# Mutating a minibinder against a TF-B3 domain-containing protein

The site on this target, a TF-B3 domain-containing protein from Crotonoideae, poses a problem of mixed chemistry. A loop rich in nonpolar side chains runs into a helix where nonpolar and charged residues mingle, and a binder has to cover the greasy surface while accommodating the charges and backbone polar groups around it. The structures and binding changes described here are a computational model's predictions, not experimental observations.

Target sequence: MKFEMLFRKKLTDTDVKYRMVVPMDNYRDAFQIPEGDFSEEIDVIDMDDDSVKKFNCSKRRKGHPKPVFCKGWISFVKEKHLVAGDEVTFYKEEDETGRIRIKVQSQKIQCLLFGVDLRDAVRNATYFRQQTK

Starting minibinder, 74 residues: SFKHYSPEELRYYYEHSSRMRREMYRMLGRKLARILRERYGVRPVSDEEMERRVEEKLETLPAEIVLEFVRRLQ

Co-folded model of the target and the binder:
């Protein structure tokens, strides 16, 4: 099992409202996308609850050099209540058979109390509750 | 207890019943304060003050975040 960070991004207002620019050069290898113009739906696992999200990733040959997430991404932003200044981190997980899974962790800065991210605290407590019930 | 409510019902009561919203904050205050103390070692304040600080923080958060905490910790 291999697990690596693809990128971490502090979200801009544009990222939250319209689309997120994917800030990596090797996105084609990471997302298994062919050369040229593309519009592909990629499965991304939300690390908060293990649910599968579907982000449309697209790029035109003429224009911005990096691809964007738009459809599905904006729904995710609204669902997670992400705002400018919050962070997302994308990971690639490869199992021993070579199967690739893309995962996302979101972090809201305003959820901090006593230096603890309350969303992480809740997620960890859910793990304990499942073990005791 | 909130476990019998659908996500839509929880949002409705959170938005339209100050009594129910307060009960959600109190339940979360107790459970999150315990988690902070036991898992994260937060010790500089009394249990009651920690619960108050949690409730105060919850009041600043978007409804969807608070309701997710309710669903997960109830």
């Amino acid at each position: 099992m291999k697990f690596e960070m693809l990128f971490r991004k502090k979200l801009t207002d544009t990222d939250v409202k319209y689309r997120m620019v994917v800030p990596m050069d090797n996105y084609r290898d990471a997302f298994q996308i062919p050369e040229g113009d593309f519009s592909e739906e990629i499965d991304v696992i939300d690390m908060d609850d293990d649910s599968v999200k579907k982000f449309n990733c697209s790029k035109r040959r003429k224009g911005h050099p990096k691809p964007v997430f738009c459809k599905g991404w904006i729904s995710f932003v609204k669902e997670k209540h992400l705002v400018a200044g919050d962070e997302v981190t994308f990971y690639k997980e490869e199992d021993e058979t070579g199967r690739i899974r893309i995962k996302v962790q979101s972090q809201k800065i305003q959820c901090l109390l006593f230096g603890v991210d309350l969303r992480d605290a809740v997620r960890n407590a859910t793990y304990f509750r499942q073990q005791t019930k | 207890s909130f476990k019998h409510y659908s996500p839509e019902e929880l949002r409705y009561y959170y938005e339209h019943s100050s009594r129910m919203r307060r009960e959600m904050y109190r339940m979360l205050g107790r459970k999150l304060a315990r988690i902070l103390r036991e898992r994260y070692g937060v010790r500089p304040v009394s249990d009651e003050e920690m619960e108050r600080r949690v409730e105060e923080k919850l009041e600043t958060l978007p409804a969807e975040i608070v309701l997710e905490f309710v669903r997960r910790l109830q």

At the start, binder helices 2, 3 and 4 face the target's C111–V116 loop and the helix that follows it. Each mutant is built on the incumbent, the best design so far, and compared with it.

## L61N and L73I

Binder L61, in the loop before helix 4, rests on target C111, while L73 in helix 4 touches target V122. The pair of mutations is predicted to weaken binding greatly. The model finds no reliable pose for this mutant. A polar asparagine may suit the C111 contact poorly, but its effect cannot be separated from that of L73I.

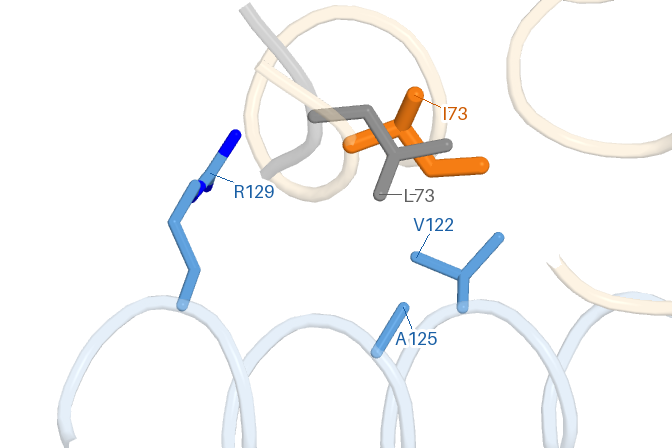
L73I overlaid on the earlier design's pose, with the old side chain in gray, the new one in orange and target V122, A125 and R129 in blue. These views use one predicted model apiece and draw its polar contacts as dashes; a bond that most other predictions lack is treated as absent in the text.

## V54L and P62K

Binder V54 in helix 3 lies against target L113, and loop residue P62 has no steady partner. The model says these mutations sharply weaken the interface. No dependable pose emerges, so contacts offer no explanation. Altered branching at 54 or a loop loosened by losing proline could be responsible.

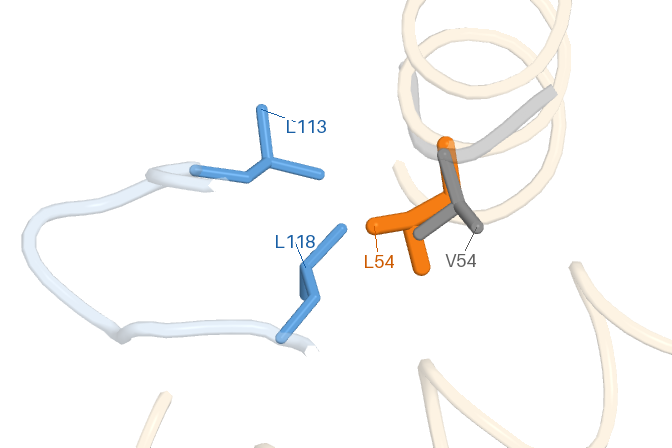
V54L overlaid on the earlier design's pose, near target L113 and L118.

## K57Y

Binder K57 in helix 3 lies across target C111 and L113. Swapped into the incumbent, K57Y boosts predicted binding and is carried forward. The tyrosine keeps both contacts, reaches target L112 and L118, and hydrogen-bonds to the L112 backbone. It probably suits this loop because the ring covers nonpolar side chains while the hydroxyl can satisfy a backbone polar group.

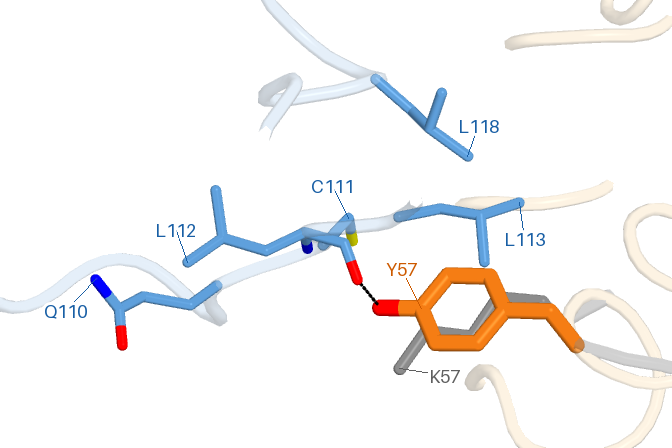
K57Y, with the old binder overlaid on the new pose, among target C111, L112, L113 and L118.

## V54I and E68F

Binder V54 touches target L113. E68 in helix 4, initially paired with target R119, has no steady contact in the incumbent. Relative to that design, the mutations strengthen the computed association, and both are kept.

I54 stays on L113, and F68 meets target V83. Binder E64 gains a salt bridge to target K10 and a contact with G85, while binder I65 leaves target C111. The gain may come from helix 4 engaging an additional patch, though neither mutation is tested alone.

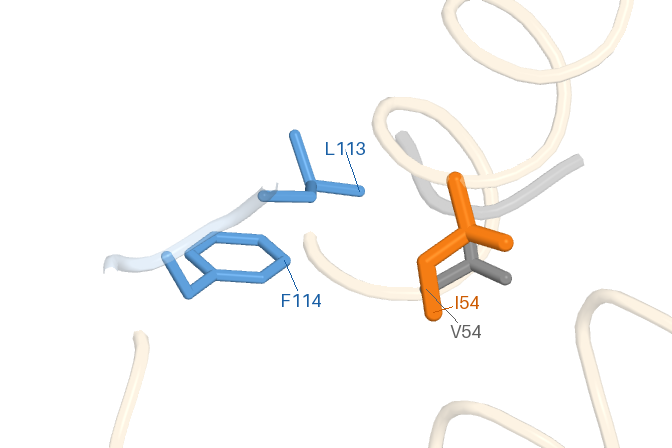
V54I beside target L113 and F114.

## Y57M and F69N

Binder Y57 holds the target's C111, L113, L118 and L112 backbone, and F69 in helix 4 covers target L118, R119 and V122. Replacing both is predicted to weaken binding severely. The mutant cannot be placed with confidence, plausibly because it gives up two aromatic rings and a hydrogen-bonding hydroxyl at once.

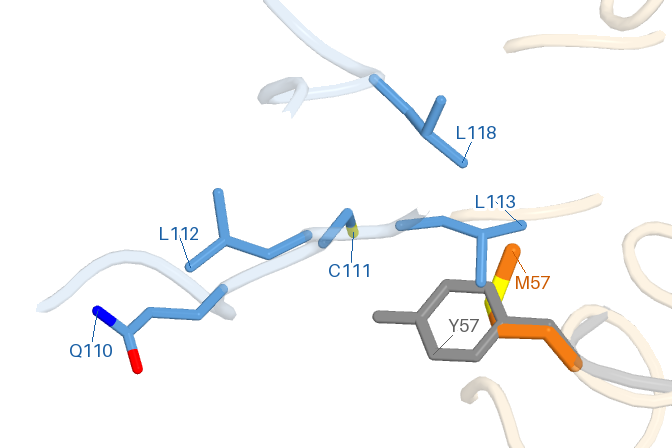
Y57M overlaid on the earlier design's pose, with target C111, L112, L113 and L118.

## P7K

Binder P7 in helix 1 only grazes target K17. The model says P7K greatly weakens the interface. The new lysine sits close to K17, bringing two positive charges together. Repulsion is a likely contributor, although losing proline could also alter the start of the helix.

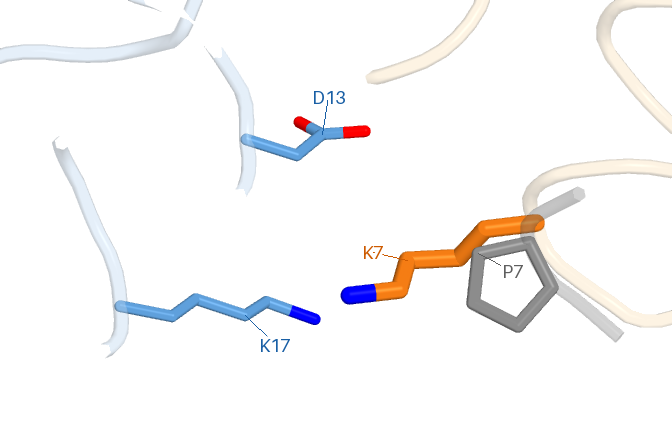
P7K near target D13 and K17.

## L36A and Y57H

Binder L36 in helix 2 nestles among target F114, V116 and L118, while Y57 grips the neighbouring stretch of target loop. Put into the incumbent, these mutations badly impair modelled binding. No trustworthy pose results. Alanine probably leaves a gap, and histidine is shorter and more polar than tyrosine, so either could contribute.

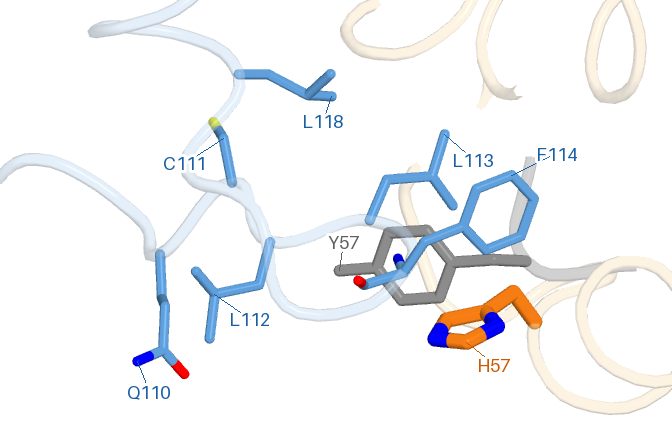
Y57H with target C111, L112, L113, F114 and L118.

## R53W and E64I

Binder R53 in helix 3 leans on target F114, and E64 in helix 4 pairs with target K10 while touching A84 and G85. Relative to the incumbent, the predicted association is much weaker. The pose is uncertain. Isoleucine cannot keep the salt bridge and tryptophan may crowd F114, but the two effects are not separated.

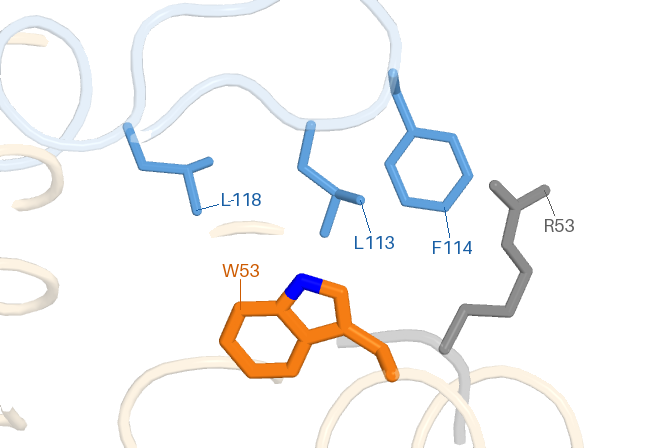
R53W overlaid on the earlier design's pose, near target L113, F114 and L118.

## L61Y and E64Q

Binder L61 contacts target C111, and E64 supplies the charge opposite target K10. Together the mutations weaken predicted binding by a wide margin. The model settles on no clear arrangement. Glutamine retains glutamate's size without its charge, which hints that the salt bridge matters, though the bulkier residue at 61 could equally be the cause.

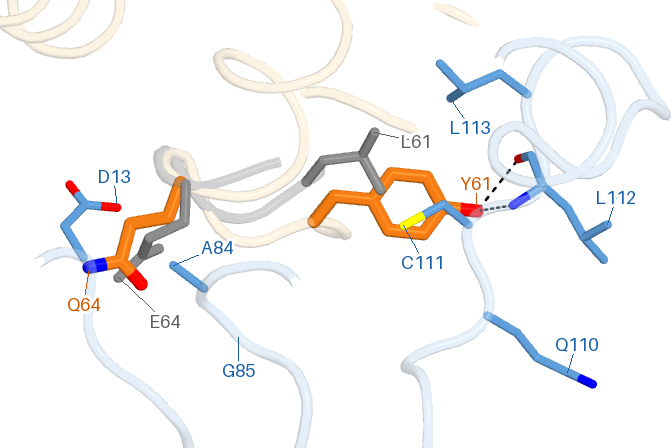
E64Q and L61Y with target residues including A84, G85 and C111.

## L32W and L61W

Binder L32 in helix 2 just brushes target V122, and L61 sits on target C111. The model says the two tryptophans weaken the interface considerably.

W32 contacts target L118 and V122 and hydrogen-bonds to the L118 backbone, while W61 touches C111 and L118. Binder I35 and Y57 pick up target A121 and L112, respectively. However, binder E64 loses target K10, and binder F69 loses L118. The large rings seem to displace interactions worth more than those they add.

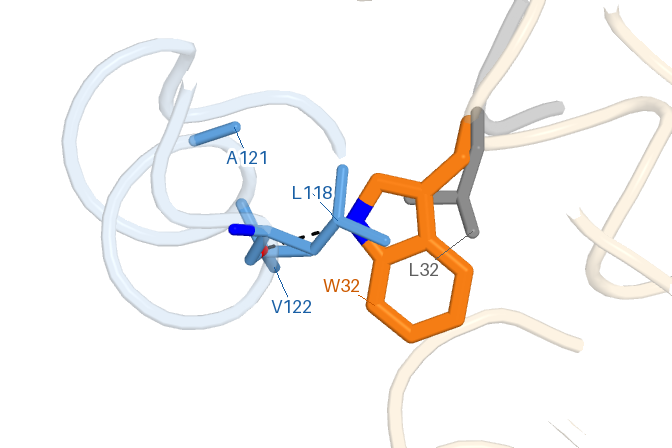
L32W beside target L118, A121 and V122.

## M50F and P62S

In the incumbent, binder M50 in helix 3 touches target F114, and P62 now rests on target I109. Swapping in these mutations impairs computed binding. F50 still meets F114, S62 barely reaches I109, and binder I65 regains target C111. Reduced cover of I109 or a more flexible binder loop may explain the loss, though M50F could share in it.

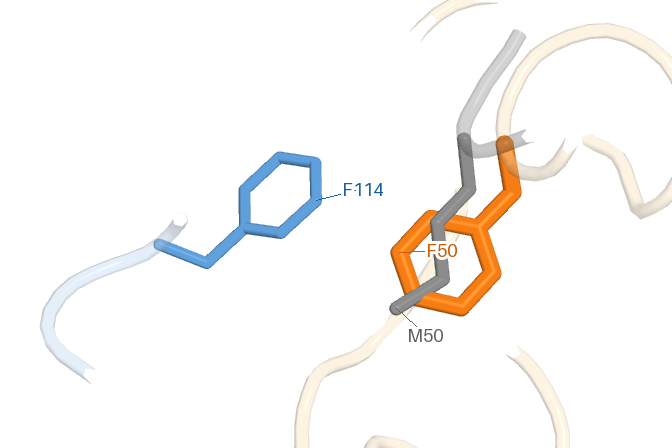
M50F next to target F114.

## E64Y and F69E

Binder E64 bridges to target K10, and F69 spans target L118, R119 and V122. Relative to the incumbent, this pair greatly weakens the modelled association. There is no reliable pose to inspect. Glutamate at 69 could in principle pair with R119, but it would put a charge against two nonpolar residues, and tyrosine at 64 forfeits the salt bridge.

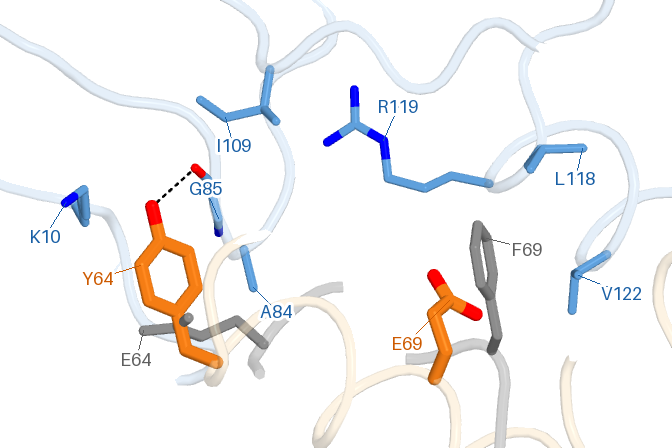
F69E and E64Y with target residues including K10, L118, R119 and V122.

## P7Y and P62V

Binder P7 lies at the fringe of target K17, and P62 contacts target I109. Mutating both is expected to weaken binding markedly. The placement is too uncertain for contacts to explain why. Every mutant so far lacking either proline fares worse, which may reflect a role in shaping the binder's backbone.

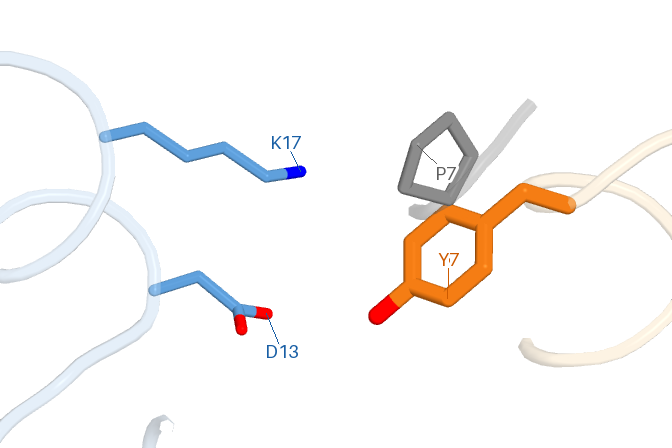
P7Y overlaid on the earlier design's pose, near target D13 and K17.

## F69W and Q74E

Binder F69 sits on target L118, R119 and V122, while the terminal Q74 makes glancing contact with target R129. The model says this mutant has a far weaker interface. It yields no convincing pose. Tryptophan keeps the aromatic character but may be too large for the space, and an effect of Q74E cannot be excluded.

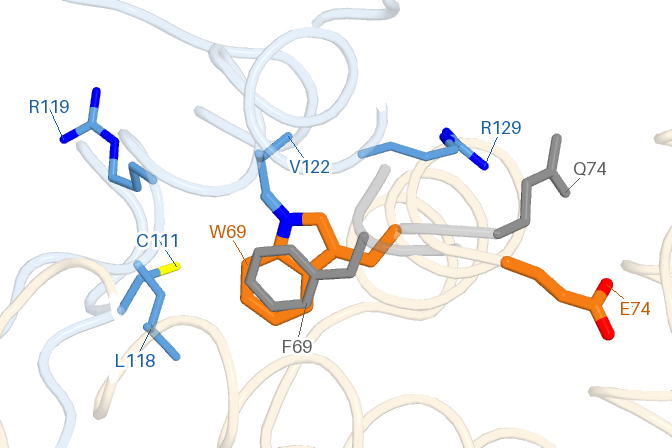
F69W and Q74E with target C111, L118, R119, V122 and R129.

## P44Y and R72E

Binder P44, in the loop after helix 2, has no lasting target contact. R72 in helix 4 touches target V122 and hydrogen-bonds to T126 and, through a backbone contact, R129. Swapped into the incumbent, the mutations boost predicted binding, and both are carried forward.

Y44 joins the residues around target F114, E72 keeps V122 but loses the hydrogen bonds, and binder I35 gains target A121. Extra burial of F114 may outweigh those bonds, although neither mutation can be credited alone.

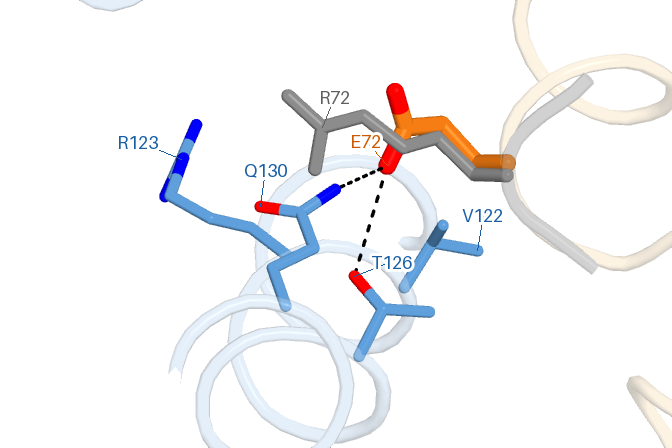
R72E near target V122, R123, T126 and Q130.

## Y57I and I65F

Binder Y57 contacts target C111, L113 and L118 and bonds to the L112 backbone, while I65 in helix 4 touches target I109. Relative to the incumbent, the mutations strongly weaken the computed association.

I57 retains only L113, whereas F65 spreads over target V83, I109, C111 and R119. Other contacts appear, including a salt bridge from binder R11 to target D13, but binder L36 and Y44 both lose target F114, and I35 loses A121. The additions apparently cannot compensate for a disrupted grip on the target loop.

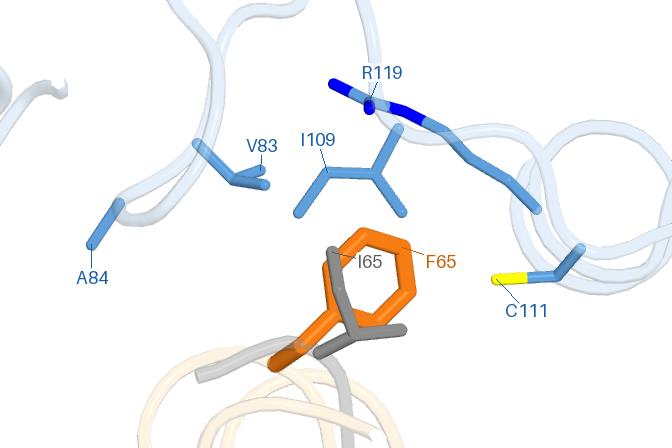
I65F among target V83, A84, I109, C111 and R119.

## P44Y, V54I, K57Y, E68F and R72E together

The best design carries these five mutations. It is predicted to bind far better than the starting design, and the model is confident in its interface.

Final sequence: SFKHYSPEELRYYYEHSSRMRREMYRMLGRKLARILRERYGVRYVSDEEMERRIEEYLETLPAEIVLFFVRELQ

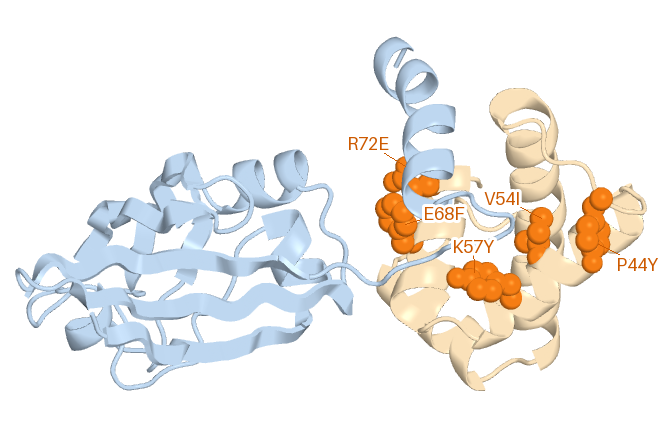
The final complex, with the target in pale blue, the binder in pale orange and the side chains that differ from the start as orange spheres.

The predictions favor nonpolar cover of the target's C111–V116 loop and the adjoining helix. The clearest preference is for tyrosine at binder position 57, which combines ring contacts with a hydrogen bond to the target backbone. Binder L36, V42, Y44, M50 and R53 surround target F114, while aliphatic I54 and L61 meet L113 and C111. Along the target helix, the favored design keeps binder F69 on L118, R119 and V122, with binder R39 and Y40 hydrogen-bonding to N124.

At the edges, the predictions favor an acidic binder residue at 64 opposite target K10, a nonpolar ring at 68 against target V83, and prolines at 7 and 62. They disfavor a positive charge near target K17, shrinking binder L36 or Y57, a polar or larger residue at 69, and extra aromatic bulk at 32, 50, 53, 61 or 65. Apart from K57Y and P7K, the mutations come in pairs, so most single-position preferences remain inferences.